# Shaping a nanobody against a bacterial pyrophosphokinase

An aspartate sits in a loop just past a helix of bacterial 2-amino-4-hydroxy-6-hydroxymethyldihydropteridine pyrophosphokinase, and a nanobody lays its CDR3 alongside it. What does this patch ask of a binder? All structures here are computed, as is every verdict on whether a mutation strengthens, weakens or maintains binding.

Target: MVKCYIGVGSNIGDRQKNIFSAVGLINSIDDIDIKQCSRIYETKSCGYENQRDFFNGVMEIETSLSPEKLLSELKKIEKKMGRKKCVRWGPRVIDLDILFYGMKIIGGKQDLRIPHNELQNREFVLKPLVEIAPEFKHPVLKKTIKQIYGVLK

Starting nanobody: EVQLVESGGGLVQPGGSLRLSCAASGFTFNIFDKIGWVRRAPGKGEELVARIELFGGDTYYADSVKGRFTISADISKNTAYLQMNSLRVEDTAVYYCARGVRRRSISRGTGIWGQGTLVTVSS

Here is the predicted structure of the unmutated complex.
Amino acid sequence: MVKCYIGVGSNIGDRQKNIFSAVGLINSIDDIDIKQCSRIYETKSCGYENQRDFFNGVMEIETSLSPEKLLSELKKIEKKMGRKKCVRWGPRVIDLDILFYGMKIIGGKQDLRIPHNELQNREFVLKPLVEIAPEFKHPVLKKTIKQIYGVLK
Amino acid sequence: EVQLVESGGGLVQPGGSLRLSCAASGFTFNIFDKIGWVRRAPGKGEELVARIELFGGDTYYADSVKGRFTISADISKNTAYLQMNSLRVEDTAVYYCARGVRRRSISRGTGIWGQGTLVTVSS
């Protein structure tokens, strides 16, 4: 079993319900054991445009799935939840990202980059992550999440 | 020191009832736990009898026990339960409590398992 951190976000519809639904679907996967979840945080969109604010959180999981299979399962959930909504503005109501897969460093070209790209610069990832894993060391930066968050400002 | 402890087994007549308890020791159940009861009848393999996902409360029951057995959990008491009603001779088995039990397959390497409690249904 490998310890992983999964980012979850929603900015369409009932954002809190969407996050809880995604957590439940992940929890129902036999090869995934959810250890804890952060609180849900509301974060402003990065632009000056009228984008709705995101609700964001982080899950700590343990899994026997490979990074590729874990990504595949998360993508299935995104598709399933997105297909229940109107697709005029986008294909999905939920974003699921692998933030860490143990201490592995994977520089894949497609959608599989671990640690997640640019997470050290994103408060909407670091804030929930520091709540549940302040002492987890980033395998590339060699700093704890608490240290990385403290530098962000 | 991390363990599950079953209790409530025994001898009961057909048509009777028993309530099995499963207490966690050395750890606490959390809202993401998946708890199940697995039984092993004489001369048979293991059967997942009931399973509950504490997050959302979804339950599973084997067809052989639907309508007769009810799984529940009380996180505040760190205990799960199996209420067994209208018991039949074929319900005779050792009943194991497990945390982290899979929906589709039974593996003792993937969870925390109790030592089991014997239920005998006989006249």

Numbering is sequential along each chain, with no antibody scheme. The aspartate is target D30. Nearby, CDR1 and CDR2 meet the target's helix around V23 and N27, and CDR1 also reaches the following strand. Each round mutates the reference, the best design so far.

## Round 1: R102K

In CDR3, R102 rests against target D30 and forms a salt bridge with D31. What happens with lysine?

Prediction: The swap is tolerated, and the reference stays. Lysine makes the same contacts, suggesting that either positive side chain serves.

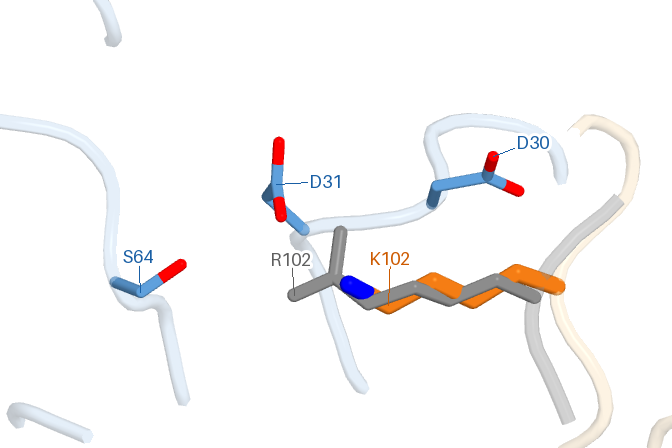
R102K near target D30, D31 and S64, with the old side chain gray, the new one orange and target residues blue. Throughout, dashed lines are the polar contacts of just the one model drawn; a bond that most other predictions lack is treated as absent in the text.

## Round 2: F32L and R104D

F32 in CDR1 lies against target V23, N27, I34, Q36 and C37, while the backbone of CDR3's R104 hydrogen-bonds to target D30. How do leucine and aspartate fare?

Prediction: The pair is severely damaging, and no reliable complex emerges. Leucine may underfill the ring's space, or aspartate may repel the acidic loop.

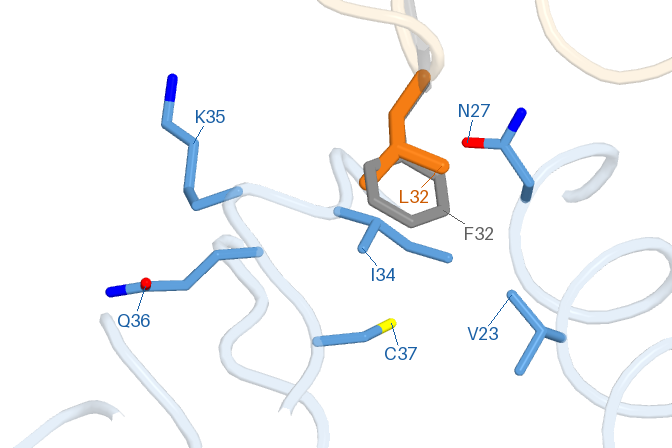
F32L overlaid on the reference pose, among target V23, N27, I34, Q36 and C37.

## Round 3: E53T, R103H and R104N

E53 in CDR2 touches and hydrogen-bonds to target S28. Both CDR3 arginines bond to target D30 through their backbones. What follows from replacing all three?

Prediction: This combination is damaging. T53 leaves S28 and only grazes target N27. The backbone bonds survive, and gains include a salt bridge from binder R51 to D30, so losing S28 may be the cost.

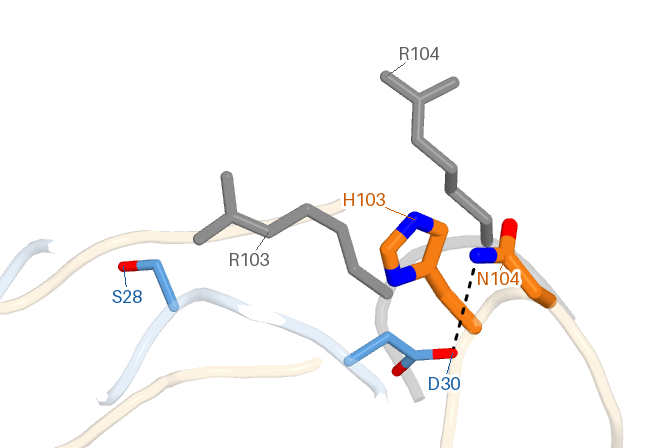
R103H and R104N beside target S28 and D30.

## Round 4: R103L and R104G

Take the same arginines, with their backbone bonds to target D30. What if they become leucine and glycine?

Prediction: The mutations are tolerated, though not adopted. The bonds persist, and binder R51 again pairs with D30. The main chain appears to matter more here than the arginine side chains.

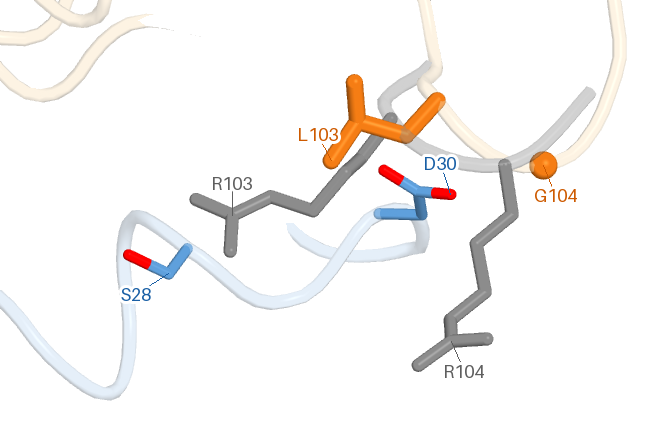
R103L and R104G beside target S28 and D30.

## Round 5: F32A and R99K

Binder F32 spans the target's helix and strand. R99 in CDR3 forms a salt bridge with target D33, close to the positive K35. How do alanine and lysine compare?

Prediction: Heavy damage results, with no dependable binding geometry. Lysine keeps the charge, making the missing ring the likelier cause, although the two effects are not separated.

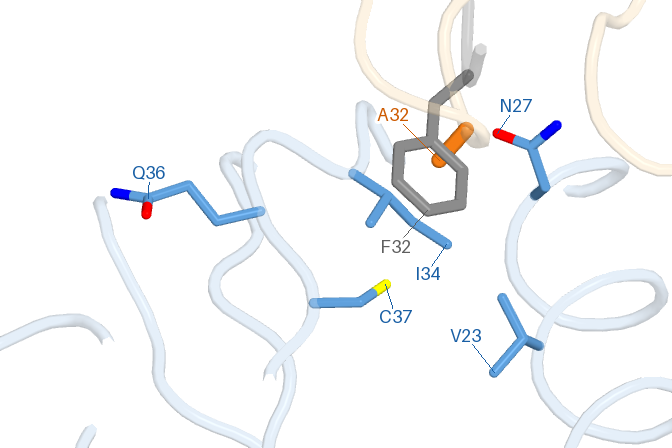
F32A facing target V23, N27, I34, Q36 and C37.

## Round 6: K34T and F55L

K34 in CDR1 hydrogen-bonds to the backbone of target N27 and I32. F55 in CDR2 covers target V23 and G24. What do smaller residues do?

Prediction: Together they are very damaging, leaving the nanobody's placement uncertain. Threonine probably cannot reach those backbone oxygens, and leucine may cover the helix less well.

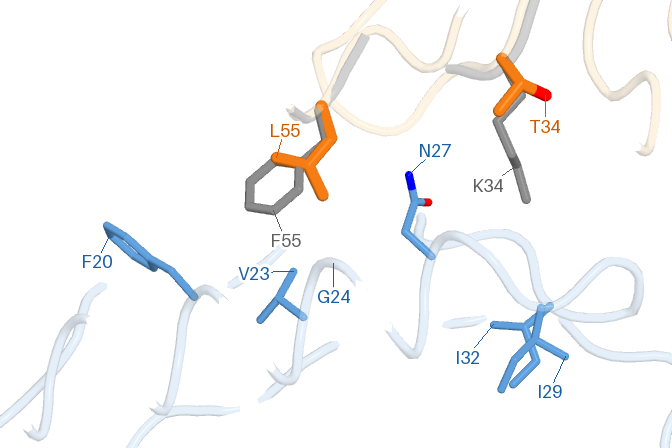
K34T and F55L overlaid on the reference pose, near target V23, G24, N27 and I32.

## Round 7: K34Y

Now binder K34, with its bonds to the target backbone, changes alone. What does tyrosine make of this position?

Prediction: This single mutation is strongly damaging, and no convincing complex forms. Lysine's slender chain ends in a charged group that can donate to several carbonyls, which a bulky phenol presumably cannot imitate.

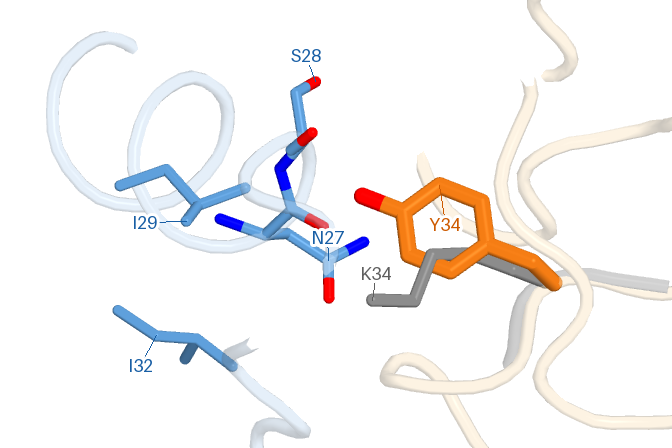
K34Y overlaid on the reference pose, beside target N27, S28, I29 and I32.

## Round 8: F32L and K34L

Binder F32 supplies packing across helix and strand, and K34 supplies bonds to the target backbone. What if both become leucine?

Prediction: The damage is large, and the binding mode is unresolved. Leucine offers neither a broad ring nor a side-chain hydrogen bond, so either loss could contribute.

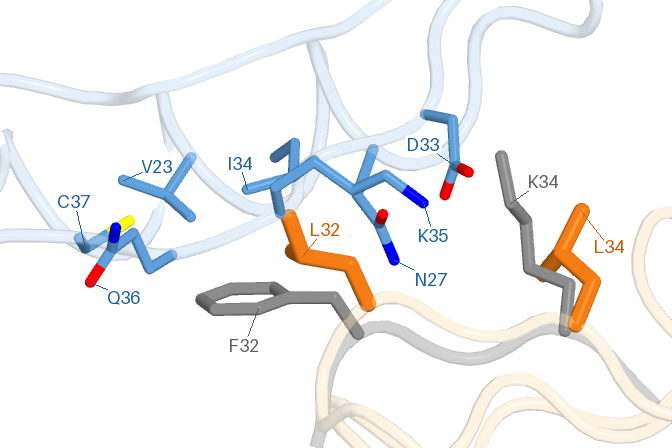
F32L and K34L overlaid on the reference pose, near target V23, N27, D33 and I34.

## Round 9: I31R

I31 in CDR1 has no lasting contact with the target. Does arginine change anything?

Prediction: It is advantageous, and this variant becomes the reference. R31 merely brushes target C37, too little contact to explain the gain.

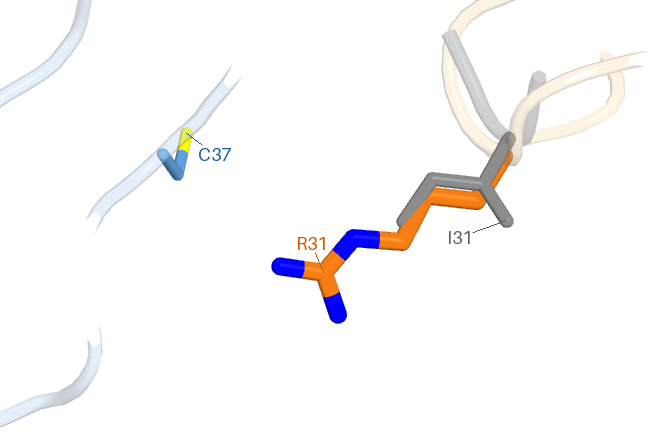
I31R near target C37.

## Round 10: V101P and R103L

In CDR3, V101 makes no consistent target contact, and R103 bonds to target D30 through its backbone. What do proline and leucine bring?

Prediction: The pair is highly advantageous, and both enter the reference. P101 nestles against target M1 and D33, and L103 keeps the backbone bond. Binder R102 trades packing on D30 for a main-chain bond with it, and K34 adds a bond to the backbone of target I29, though F32 loses its packing against N27. Proline may hold the loop in a fitting shape, but it is not tested alone.

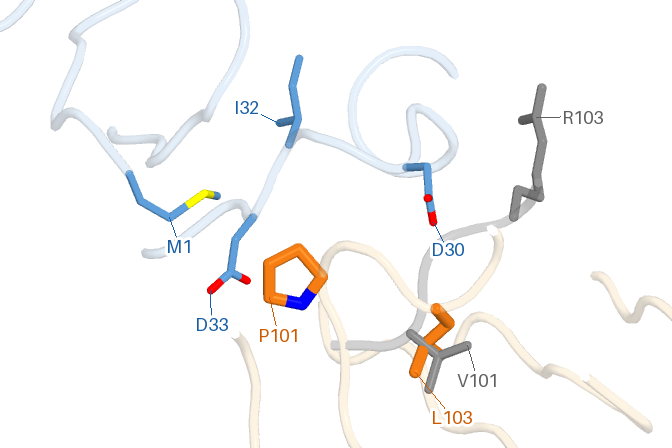
V101P and R103L near target M1, D30 and D33, with the old binder overlaid on the new pose.

## Round 11: F32L, P101F and R104D

Binder F32 meets target V23 and the strand, P101 meets M1 and D33, and R104 touches and bonds to D30. How does the triple mutant fare?

Prediction: It proves severely damaging, with no trustworthy arrangement to inspect. F32L and R104D already did badly together, so the share due to P101F is unknown.

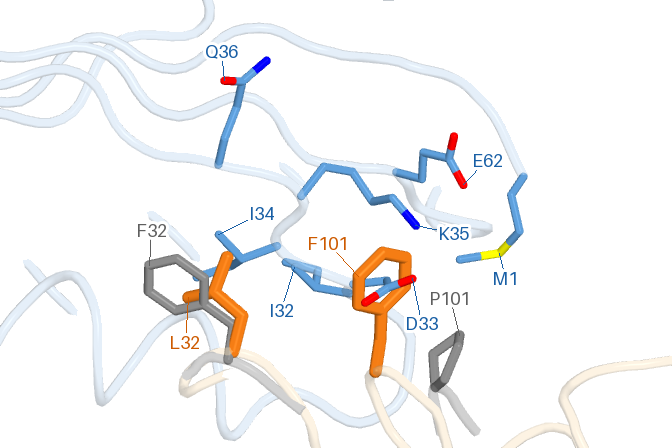
F32L and P101F overlaid on the reference pose, near target M1, D33, I34 and Q36.

## Round 12: E53S, P101F and L103Y

Binder E53 bonds to target S28, P101 lies against M1 and D33, and the L103 backbone bonds to D30. What comes of a serine and two aromatic rings?

Prediction: The set is very damaging. S53 bonds to target N27 instead, F101 finds no stable contact, and Y103 keeps its backbone bond. Binder R99 loses its salt bridge, while R102 and S105 lose backbone bonds to D30. Replacing proline may unsettle CDR3, though the other mutations could contribute.

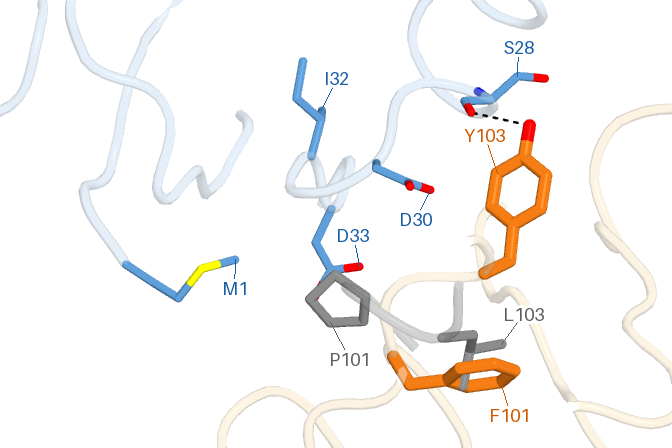
P101F and L103Y near target M1, S28, D30 and D33.

## Round 13: R31V, F55H and L103K

Binder R31 skims target C37, F55 covers V23 and G24, and L103 offers its backbone to D30. What is the effect of changing them together?

Prediction: Substantial damage follows, and the partners have no well-defined fit. Polar histidine may suit the nonpolar helix patch poorly, and the favorable R31 is also gone.

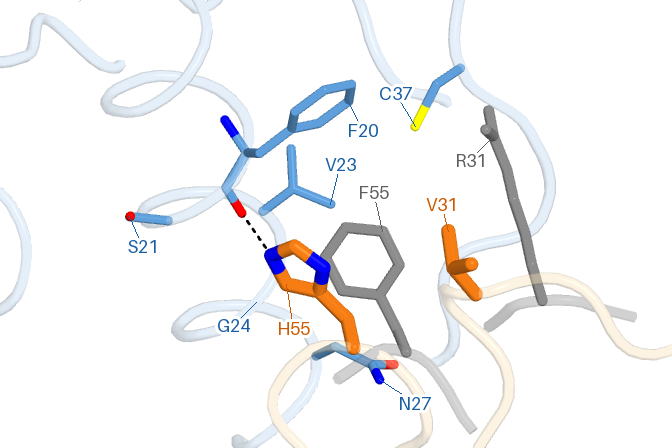
F55H and R31V with target F20, V23, G24 and C37.

## Round 14: N30T

The binder's N30, in CDR1, has no regular partner on the target. Does threonine make a difference?

Prediction: It is tolerated, leaving the reference unchanged. T30 finds no partner either, consistent with a position outside the interface.

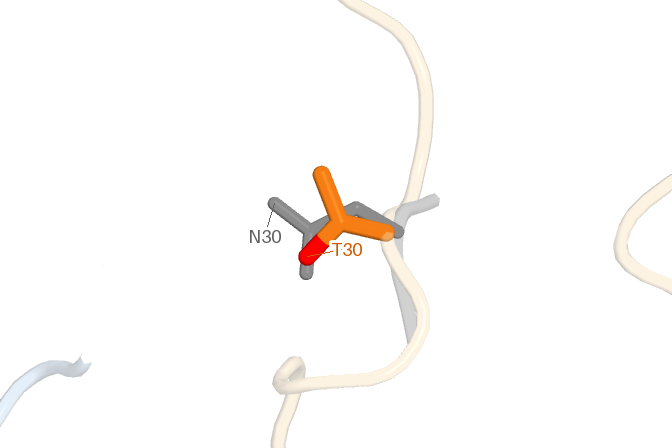
N30T, with no target residue near enough to draw.

## Round 15: D33S

The binder's own D33, also in CDR1, makes no sustained target contact. What about serine here?

Prediction: The mutation is damaging. S33 also stays clear of the target, and binder R102 regains packing against target D30. These contacts do not account for the loss.

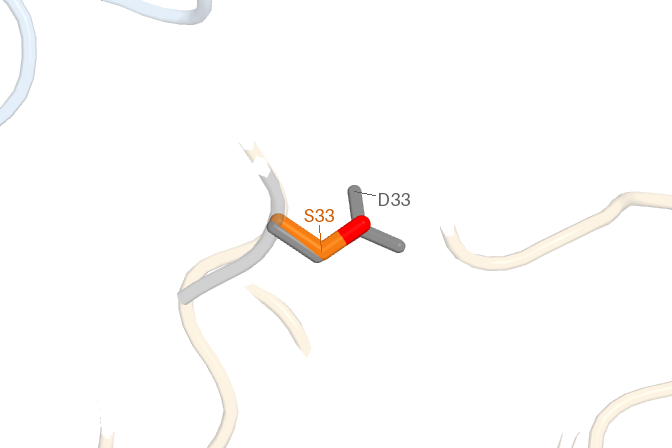
Binder D33S, with no target residue within drawing distance.

## Round 16: N30T, D33S and T110Y

Binder N30 and D33 lack steady contacts, while T110 in CDR3 touches target M1. What happens when the two CDR1 mutations accompany a tyrosine there?

Prediction: The trio is advantageous, and all three join the reference. Y110 lies against target S64 as well as M1, while T30 and S33 remain unengaged. Since neither CDR1 mutation helps alone, tyrosine's broader surface is the likely source, although the mutations may interact.

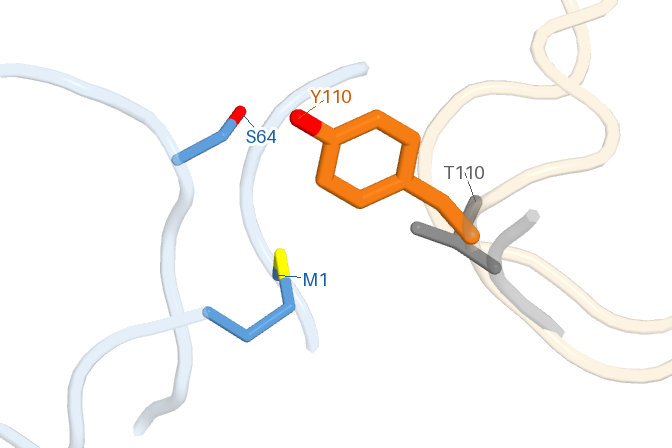
T110Y beside target M1 and S64.

## Round 17: F32R and P101L

Binder F32 sits against target V23, I34, Q36 and C37, and P101 against M1 and D33. How do arginine and leucine perform?

Prediction: They are strongly damaging, and no credible complex is found. A charge may be unwelcome on this largely nonpolar patch, and leucine lacks proline's backbone restraint.

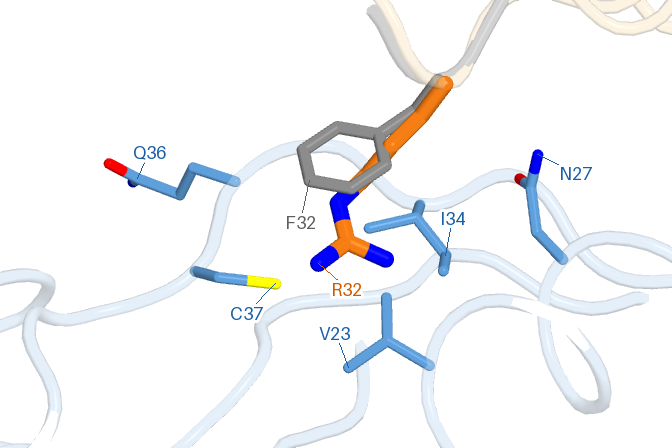
F32R overlaid on the reference pose, among target V23, N27, I34, Q36 and C37.

## Round 18: S105Q and Y110R

S105 in CDR3 bonds to target D30 through both backbone and hydroxyl, and Y110 covers target M1 and S64. What do glutamine and arginine offer?

Prediction: This pair is very damaging. R110 forms a salt bridge with target D31 and bonds to S64, but Q105 hardly meets D30. Binder R102 still touches D30 yet loses its hydrogen bonds to D30 and S64. The new charge pair apparently cannot repay the disrupted network.

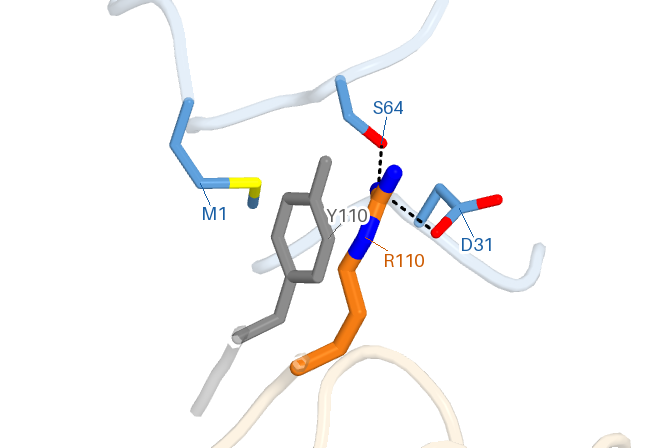
Y110R near target M1, D31 and S64.

## What does this target want?

The best design comes from round 16. It carries N30T, I31R, D33S, V101P, R103L and T110Y, and is predicted to bind far better than the starting nanobody, with a confidently modelled interface.

Final nanobody: EVQLVESGGGLVQPGGSLRLSCAASGFTFTRFSKIGWVRRAPGKGEELVARIELFGGDTYYADSVKGRFTISADISKNTAYLQMNSLRVEDTAVYYCARGPRLRSISRGYGIWGQGTLVTVSS

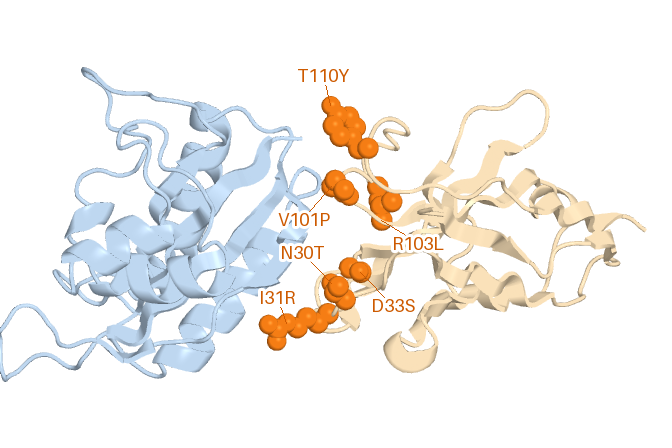
The whole final complex, with the target pale blue, the binder pale orange and side chains that differ from the start as orange spheres.

On the helix and strand, the predictions favor nonpolar rings at binder positions 32 and 55, a lysine at 34 to reach backbone oxygens, and a glutamate at 53 facing target S28. Of these, only K34 is tested alone. Arginine is also preferred at 31, for reasons the contacts leave open.

Around the acidic loop, they favor a CDR3 that presents its backbone from 102 to 105 to target D30, with a small hydroxyl at 105. Positive side chains at 99 and 102 pair with target D33 and D31, while proline at 101 and tyrosine at 110 lie against target M1. Binder positions 103 and 104 need not be arginine.

The computed results argue against shrinking or charging F32, replacing K34 or P101, and placing an acid at 104, though most of these warnings rest on combined mutations. They also discourage gaining a salt bridge at the expense of the backbone bonds around target D30.